# Recognition of a Shewanella CheW-like protein by a nanobody

The target was a CheW-like domain-containing protein from Shewanella, and the sequence used may represent only one of its domains.

Target sequence: MIKSMLTKVINLEPRYLGLISVDMDLDAERIIIMDRISGSILNNTLRPQSGISKTIVSKNYTTLNNIIVGIVDDNMTYNCKFIDGIQAELVDANTVDISQ

Starting nanobody (VHH): EVQLQASGGGLVQAGGSLRLSCAASGRTISRAAVAWFRQAPGKEREFVTAILRSDGSTSYTDSVKGRFTISRDNAKNTVYLEMNSLKPEDTAVYYCATNDPFGVVPYRNPQSYDYWGQGTQVTVSS

Backbone model:
């Protein structure tokens, strides 16, 4: 019974999300991620110490190229840089590694 | 202009090993993310692994974790992919890709990379 119930829970209903995994420039100070169509901000945070930003978004972004990813320089030494048309990676919420 | 040259593919029996190379010219790649993607016949190009900028962090797709190892030799301006315990499912054309060292790289997304090497064929027989 217990083994059967654990197997059922583990195997039957994964929760799917979108993941955006970003390698930031060493000089980048802030990451901004937004919906290309609505302009909604999905992430706006300082560079993590590792320089690797991981953002969870709706799974709807895993079938669309609707994400803009950019970096900005809070001391305004350099111009911002953006890339658009990004699609999130489909991930299982139960197993995804979001460490930064 | 950056040029990438992928090499080292071939035919190997299941359980075997191969080492792929991605040699860069025109610019150093020591401060750039470098990724390997693969494309099997009739399928879309998929992420395999990446080695990230100067911190050297690595990321692997789940199906190759523990079997494949990415590394970088800055003196040779080259990235390597050591492939061990190869399976027929690993059969594909393997591409290396990189971007400018400045900016943002959604590193698992092929659309993020501006510079692509020619593919090298890996065929794993049963």
């Amino acid at each position: 019974m217990i083994k059967s119930m654990l197997t059922k829970v583990i195997n039957l209903e994964p929760r799917y999300l979108g993941l955006i995994s970003v390698d930031m420039d060493l000089d980048a100070e802030r990451i901004i991620i937004m919906d290309r169509i609505s302009g909604s901000i999905l992430n706006n945070t300082l560079r993590p110490q590792s320089g690797i930003s991981k953002t969870i978004v709706s799974k709807n972004y895993t079938t669309l190229n609707n994400i803009i990813v950019g970096i900005v320089d809070d001391n305004m030494t350099y111009n911002c840089k953006f890339i658009d048309g990004i699609q999130a990676e489909l991930v299982d919420a139960n197993t995804v590694d979001i460490s930064q | 202009e950056v040029q990438l040259q992928a090499s080292g593919g071939g035919l190997v029996q299941a359980g075997g090993s191969l080492r792929l190379s991605c040699a860069a010219s025109g610019r150093t790649i020591s401060r750039a993310a470098v990724a390997w993607f693969r494309q099997a016949p009739g399928k879309e190009r998929e992420f395999v692994t990446a080695i990230l900028r100067s911190d050297g962090s690595t990321s692997y797709t789940d199906s190759v974790k523990g079997r494949f190892t990415i590394s970088r030799d800055n003196a040779k301006n080259t990235v390597y992919l050591e492939m061990n315990s190869l399976k027929p499912e690993d059969t594909a054309v393997y591409y290396c890709a990189t971007n400018d060292p400045f900016g943002v790289v959604p590193y698992r997304n092929p659309q993020s990379y501006d510079y692509w090497g020619q593919g090298t064929q890996v065929t794993v027989s049963s």

The site centred on a target strand running from Ser21 to Met24 and the loop that followed at Asp25. Nearby lay the target's hydrophobic Ile52, Val69, Ile71, Ile83 and Ile86 and its acidic Glu89. The starting nanobody met this surface with its CDR2 and CDR3 loops. Numbering is sequential along each chain and follows no antibody scheme.

All structures and outcomes described here are computed predictions, and none has been checked by experiment. At each step, a script made replacements in the best design so far. Residues belong to the nanobody unless assigned to the target.

1. The first step, p.Pro106Asn + p.Arg108Tyr, altered CDR3. Pro106 had rested against target Val22, Val69, Ile83 and Ile86, and Arg108 had formed a salt bridge with target Glu89. Predicted affinity was lower, and the starting design was kept. The variant could not be placed reliably on the target. A polar amide on a hydrophobic patch and the loss of a charge pair were both plausible costs.

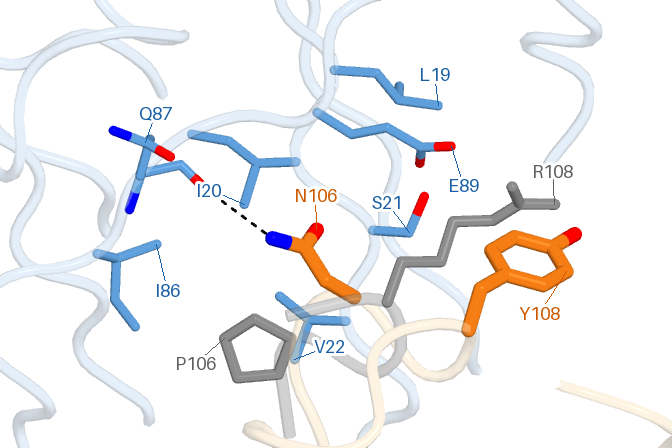
p.Pro106Asn + p.Arg108Tyr near target Val22, Ile86 and Glu89, with old side chains in gray, new ones in orange and target residues in blue. Here and below, any dashes link polar atoms that lie close in one sampled model; only those that persist from model to model count as bonds in the text.

2. The pair p.Arg31Leu + p.Ser112Gly lay at the rim, where Arg31 of CDR1 had grazed target Leu26 and Ser112 of CDR3 had grazed target Ile83 and Ile86. It was predicted to improve binding and was carried forward. Leu31 made no lasting contact, and Gly112 only brushed target Ile83. Elsewhere, Val105 gained packing against target Asp23, while Gly103 lost a hydrogen bond to target Asp25. These small shifts did not explain the gain.

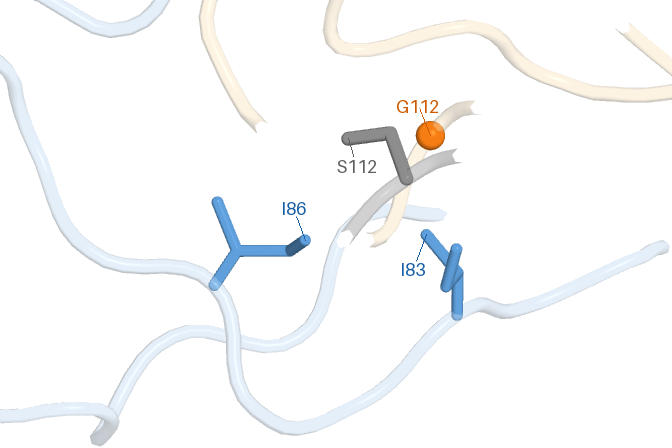
p.Ser112Gly beside target Ile83 and Ile86.

3. Next came p.Ser54Arg + p.Ser57Asp + p.Pro106Ala + p.Asn109Gln. In CDR2, Ser54 had hydrogen-bonded to target Asp23 and Met24 and touched target Gly51, while Ser57 had no stable partner. Pro106 had contacted target Ile83 and Ile86, and Asn109 had met target Ile86 and the backbone of target Gln87. The predicted effect was positive, and all four replacements were retained. Arg54 lay against target Leu26 and bonded to the backbone of target Ser50, with Asp57 skimming target Ser50 and Ile52. Ala106 still touched target Ile86. Gln109 kept the backbone bond and packed against target Gln87 and Glu89. The longer side chains at 54 and 109 may have widened the interface, but no single replacement could be credited.

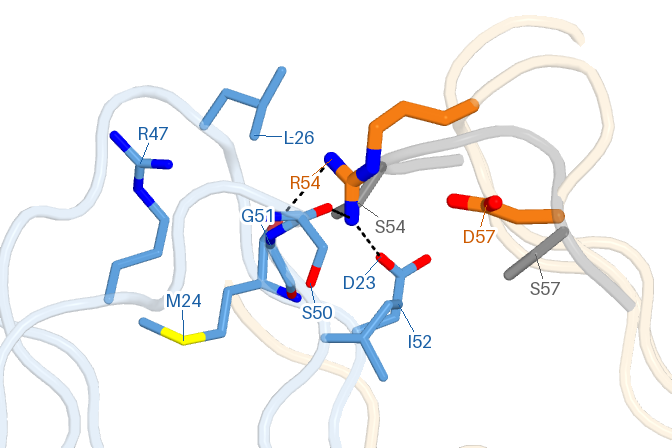
p.Ser54Arg + p.Ser57Asp with target Asp23, Leu26, Ser50 and Ile52.

4. The set p.Phe102Met + p.Gly103Asn + p.Val104Leu + p.Val105Leu rewrote the middle of CDR3. Phe102 had lightly touched target Asp25 and Lys81, and Val104 had sat against target Val22, Ile71 and Ile83. Gly103 and Val105 had paired, backbone to backbone, with target Asp25 and Asp23, respectively. The set was predicted to destabilize the complex severely and was discarded. No dependable binding geometry emerged, perhaps because larger side chains at 103 to 105 kept the backbones apart.

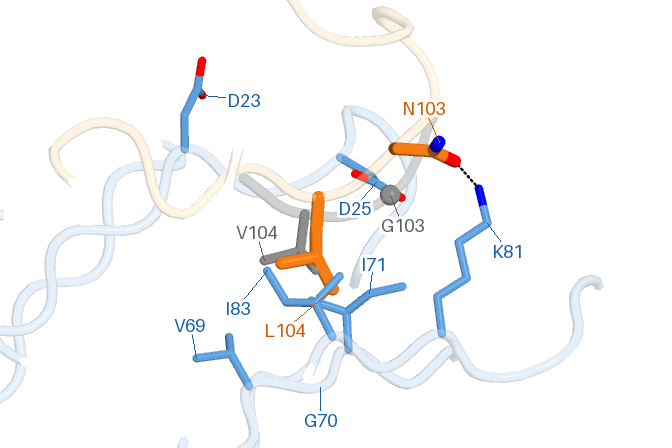
p.Gly103Asn + p.Val104Leu facing target Asp25, Ile71 and Ile83.

5. In p.Val105Trp + p.Ala106Trp, tryptophans replaced the backbone partner of target Asp23 and the alanine resting on target Ile86. Predicted affinity was far lower, and neither was kept. The modelled complex was too uncertain to assign contacts. There was probably too little room for indole rings where the chains ran so close.

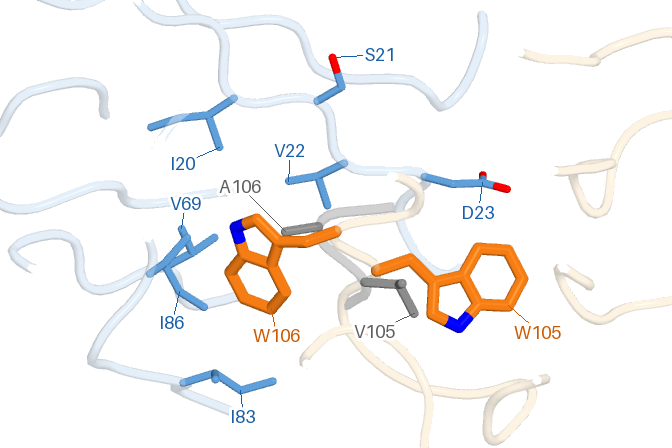
p.Val105Trp + p.Ala106Trp near target Val22, Asp23, Ile83 and Ile86.

6. The replacements p.Leu52Val + p.Tyr107Leu changed residues that had both leaned on target Asp23 and Ile52. Tyr107 had also covered target Ser21 and Val22 and paired with the backbone of that serine. The predicted effect was strongly negative, and the variant was dropped. It had no trustworthy orientation on the target. Smaller side chains may have left the shared patch poorly covered.

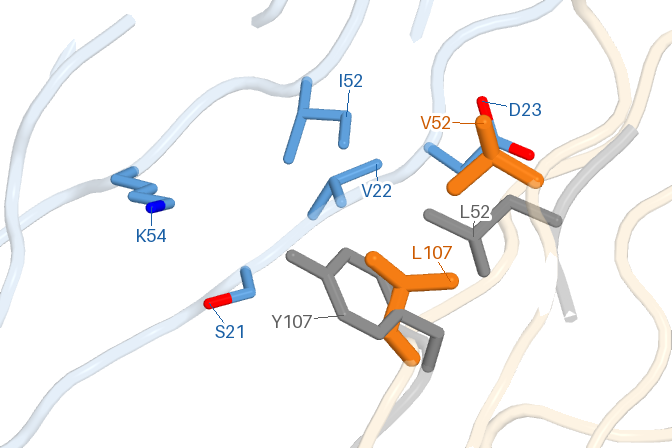
p.Leu52Val + p.Tyr107Leu with target Ser21, Asp23 and Ile52.

7. This step combined p.Arg53Gly + p.Phe102Met. Arg53 in CDR2 had held target Asp23 through a salt bridge, hydrogen bonding and packing, and had bonded to the backbone of target Met24. Phe102 had only brushed target Asp25 and Lys81. The pair was predicted to impair binding greatly and was rejected. No reliable complex was obtained. Removal of the well-connected arginine side chain seemed the likelier cause, although it was not tested alone.

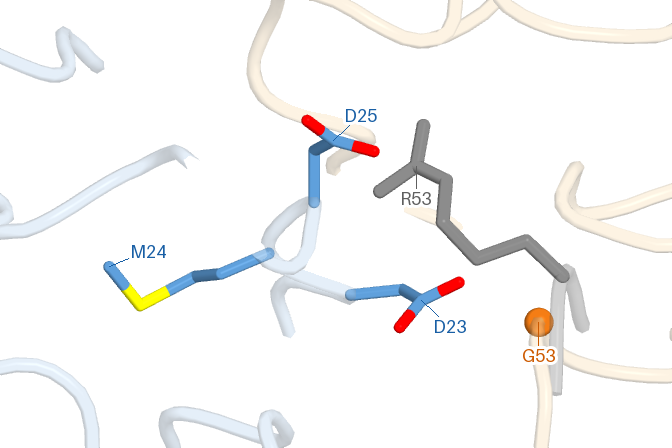
p.Arg53Gly beside target Asp23, Met24 and Asp25.

8. Two arginines were exchanged in p.Arg54Ile + p.Arg108Gln. Arg54 had contacted target Leu26 and the backbone of target Ser50, while Arg108 had touched target Ser21 and formed the salt bridge to target Glu89. Predicted affinity was much lower, so both arginines stayed. The variant's position was unresolved. Giving up positive charge and long hydrogen-bond donors probably suited this acidic site poorly.

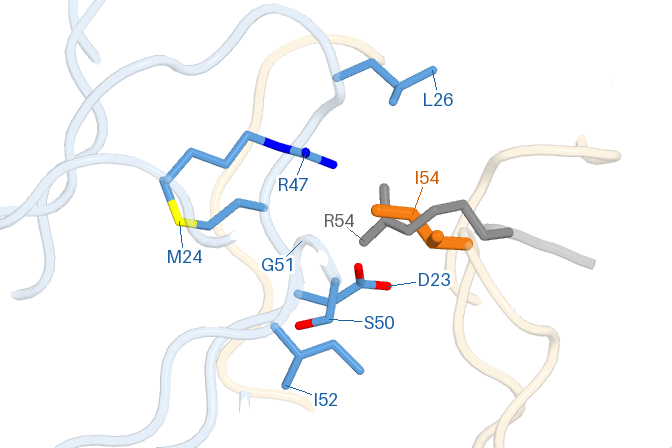
p.Arg54Ile near target Leu26, Ser50 and Gly51.

9. With p.Asp57Glu + p.Tyr107Ala, the step changed an aspartate that had skimmed target Ser50 and Ile52 and the tyrosine that had spanned target Ser21 to Asp23 and Ile52. It was predicted to destabilize the complex and was not adopted. Glu57 found no steady partner, and Ala107 scarcely reached target Ser21. Arg53 and Phe102 gained contacts with target Asp25, but Gly103 lost its backbone pairing there, suggesting that the loops had shifted, possibly for want of the ring.

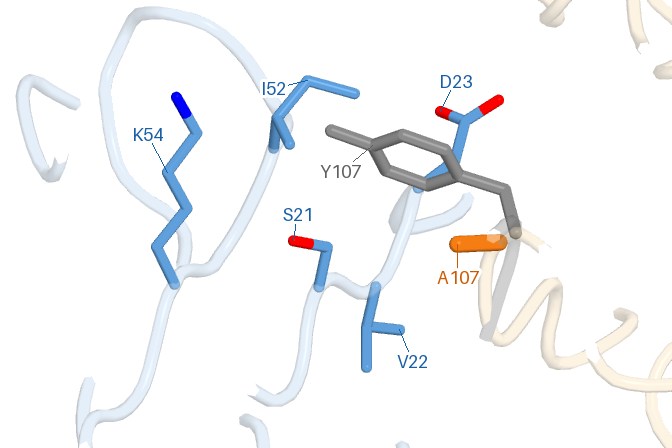
p.Tyr107Ala with target Ser21, Val22, Asp23 and Ile52.

10. The pair p.Arg54Leu + p.Tyr107Trp revisited the arginine at target Leu26 and Ser50 and the tyrosine on the target strand. The predicted effect was large and negative, leaving the best design so far unchanged. Leu54 only grazed target Gln49 and Ser50. Trp107 covered the same residues as tyrosine had, but its backbone bond to target Ser21 disappeared, as did the bonding of Gly103 to target Asp25. Aromatic packing apparently could not make up for the lost hydrogen bonds, whichever replacement was responsible.

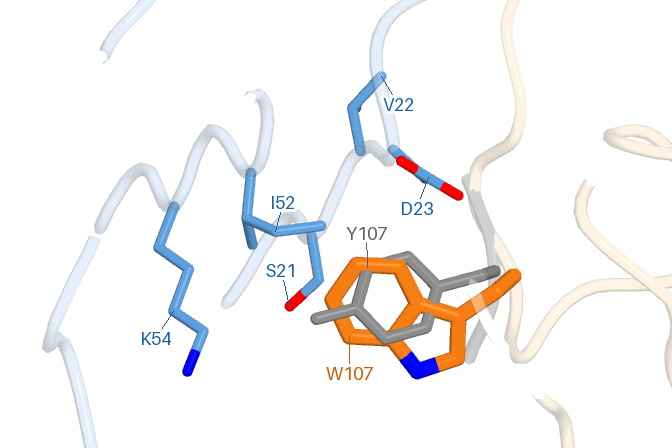
p.Tyr107Trp with target Ser21, Val22, Asp23 and Ile52.

11. Both residues altered in p.Arg53Leu + p.Val105Ala had engaged target Asp23, the arginine with its salt bridge and hydrogen bonds and the valine through its backbone. The step was predicted to impair binding severely and was set aside. No credible binding mode was found. Alanine retains the backbone groups of valine, whereas leucine cannot pair with a carboxylate, so suspicion fell mainly on position 53.

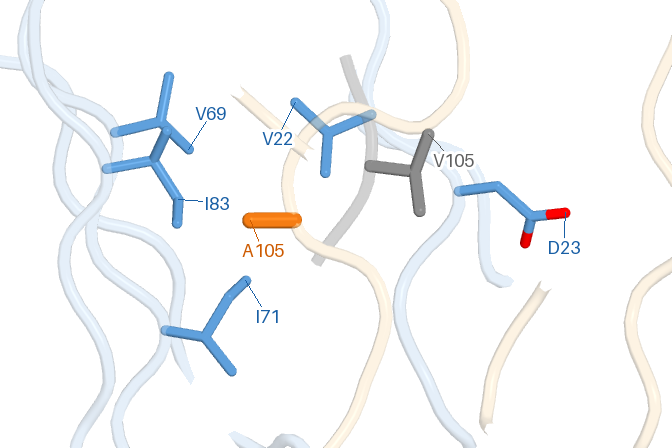
p.Val105Ala near target Val22, Asp23 and Ile83.

12. The set p.Ala33Val + p.Gly103Asp + p.Ala106Asp + p.Arg108Phe spanned CDR1 and CDR3. Ala33 had just reached target Asp23, Gly103 had bonded to target Asp25, Ala106 had rested on target Ile86, and Arg108 had paired with target Glu89. Predicted affinity was far lower, and the set was discarded. Its contacts could not be defined. Possible penalties included a carboxylate beside target Asp25, another on a hydrophobic surface, and the missing salt bridge.

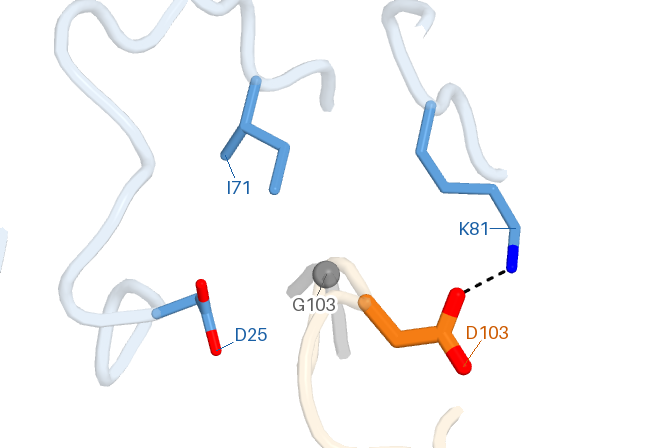
p.Gly103Asp beside target Asp25, Ile71 and Lys81.

13. Hydroxyl groups entered CDR3 with p.Phe102Tyr + p.Val105Ser. Phe102 had made glancing contact with target Asp25 and Lys81, and Val105 had paired with the backbone of target Asp23. The step was predicted to stabilize the complex, giving a new best design so far. Tyr102 bonded through its backbone to target Lys81, and Ser105 preserved the strand pairing. Asp57 settled against target Ile52, although Gly103 lost a hydrogen bond to target Asp25 and Val104 lost its packing with target Val22. Position 105 seemed to act mainly through its backbone, and the bond to the lysine may have helped.

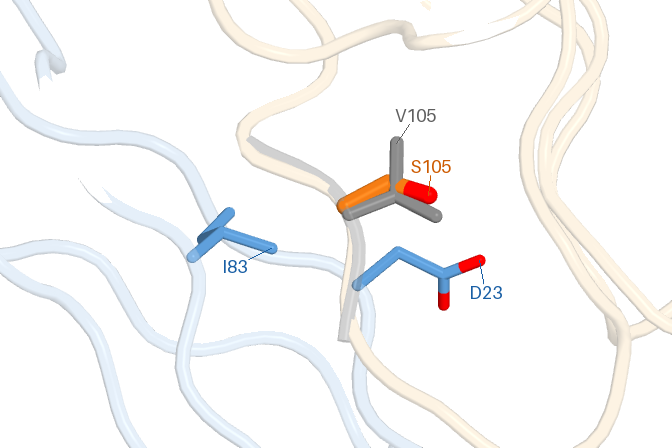
p.Val105Ser with target Asp23 and Ile83.

14. In p.Tyr102Phe + p.Gln111Asn, the residue bonded to target Lys81 reverted to phenylalanine, and a CDR3 glutamine lying on target Ile86 was shortened. The predicted effect was negative, and neither replacement was kept. Phe102 again only brushed target Asp25 and Lys81, while Asn111 bonded to target Asn65 and the backbone of target Gly85. The new bonds apparently did not repay what was lost. This was consistent with a benefit from Tyr102 but did not isolate one.

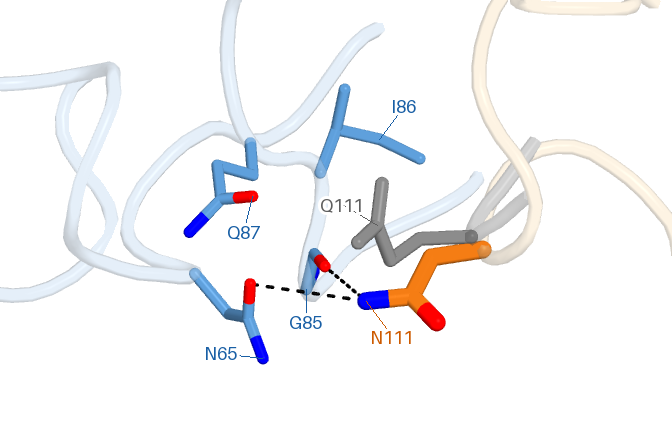
p.Gln111Asn near target Asn65, Gly85 and Ile86.

15. The next set was p.Arg53Tyr + p.Asp57Ile + p.Tyr107Leu + p.Gly112Leu. Arg53 had engaged target Asp23 to Asp25, and Asp57 had touched target Ile52. Tyr107 had lain along the target strand, with Gly112 grazing target Ile86. The set was predicted to destabilize the complex greatly and was rejected. Its placement was uncertain. Losing both the salt bridge at 53 and the ring at 107 was a likely explanation, in line with earlier steps.

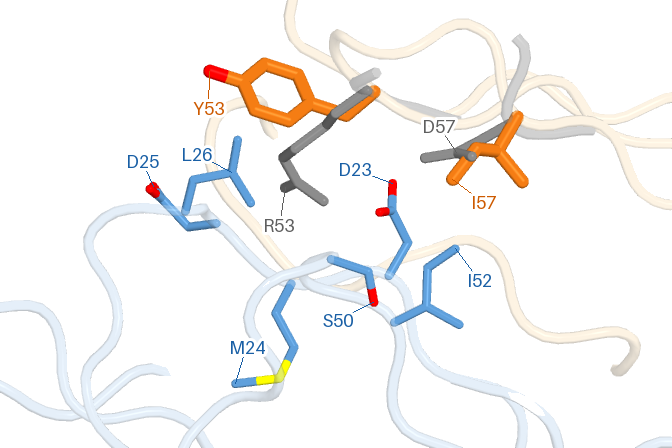
p.Arg53Tyr + p.Asp57Ile near target Asp23, Asp25 and Ile52, with the variant superimposed on the earlier design's pose.

16. The pair p.Tyr107His + p.Gln111Leu changed the ring over target Ser21 to Asp23 and Ile52, together with the glutamine on target Ile86. Predicted affinity was much lower, and the best design so far stood. No well-defined complex resulted. The smaller, more polar imidazole may have been a poor substitute for tyrosine, although Leu111 could also have contributed.

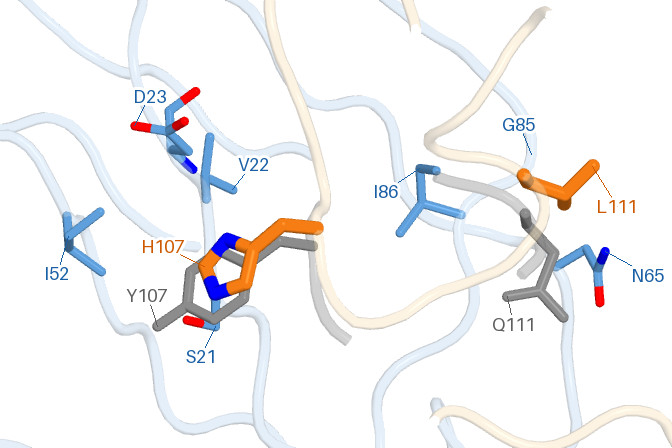
p.Tyr107His + p.Gln111Leu with target Ser21, Asp23, Ile52 and Ile86.

17. The replacements p.Arg108Tyr + p.Gln111Glu acted on the arginine at target Ser21 and Glu89 and the glutamine at target Ile86. They were predicted to impair binding strongly and were not retained. Tyr108 lay against target Ile20, Ser21 and Glu89 and bonded to the backbone of target Gln87, but the salt bridge was gone. Glu111 only skimmed target Asn65, Gly85 and Ile86. The shift toward negative charge near an acidic site probably outweighed the added packing.

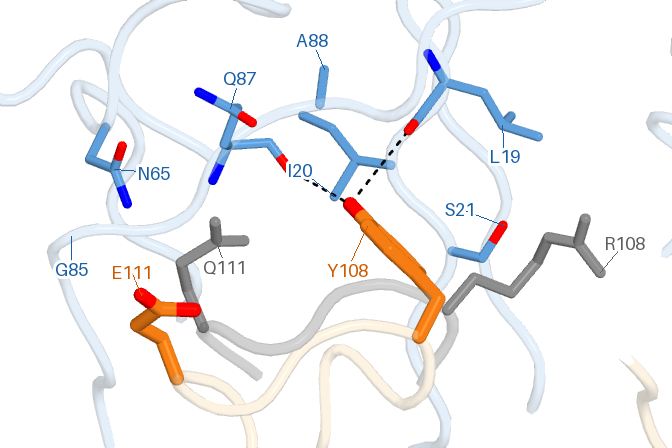
p.Arg108Tyr + p.Gln111Glu near target Ile20, Ser21, Asn65 and Gln87.

The best design overall came from step 13. It carried p.Arg31Leu + p.Ser54Arg + p.Ser57Asp + p.Phe102Tyr + p.Val105Ser + p.Pro106Ala + p.Asn109Gln + p.Ser112Gly. Its predicted affinity was far higher than that of the starting nanobody, although confidence in the modelled interface was only moderate.

Final nanobody: EVQLQASGGGLVQAGGSLRLSCAASGRTISLAAVAWFRQAPGKEREFVTAILRRDGDTSYTDSVKGRFTISRDNAKNTVYLEMNSLKPEDTAVYYCATNDPYGVSAYRQPQGYDYWGQGTQVTVSS

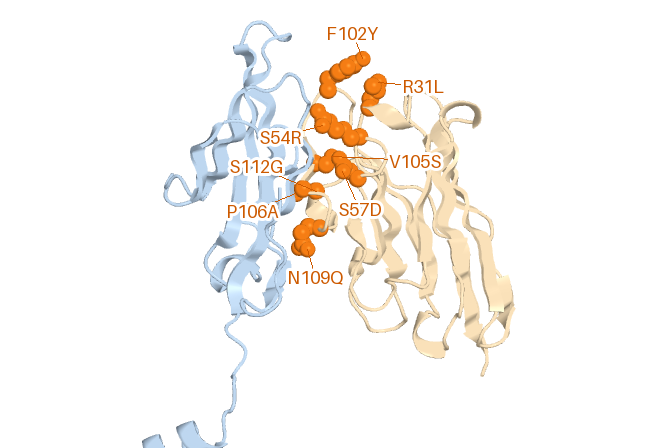
The whole final complex, with the target in pale blue, the nanobody in pale orange and the side chains that differ from the start as orange spheres.

Taken together, the predictions favored a CDR3 that ran along the target strand, with the backbones of positions 103, 105 and 107 paired to target Asp25, Asp23 and Ser21, respectively. The preferred residues in this stretch were mostly compact: glycine at 103, valine at 104 against target Ile71 and Ile83, serine or valine at 105, and alanine at 106 against target Ile86. At 107 they favored tyrosine, covering the strand and target Ile52. On either side, they favored arginines at 53 and 108 opposite target Asp23 and Glu89. Further support came from Leu52 and Asp57 on target Ile52, Arg54 at target Leu26 and Ser50, Tyr102 at target Lys81, and Gln109 and Gln111 around target Ile86 and Gln87.

The predictions disfavored removing the arginines at 53, 54 or 108, exchanging Tyr107, crowding positions 103 to 106 with larger side chains, and placing acids at 103, 106 or 111. Because every step combined replacements, these preferences remain inferences from groups of changes.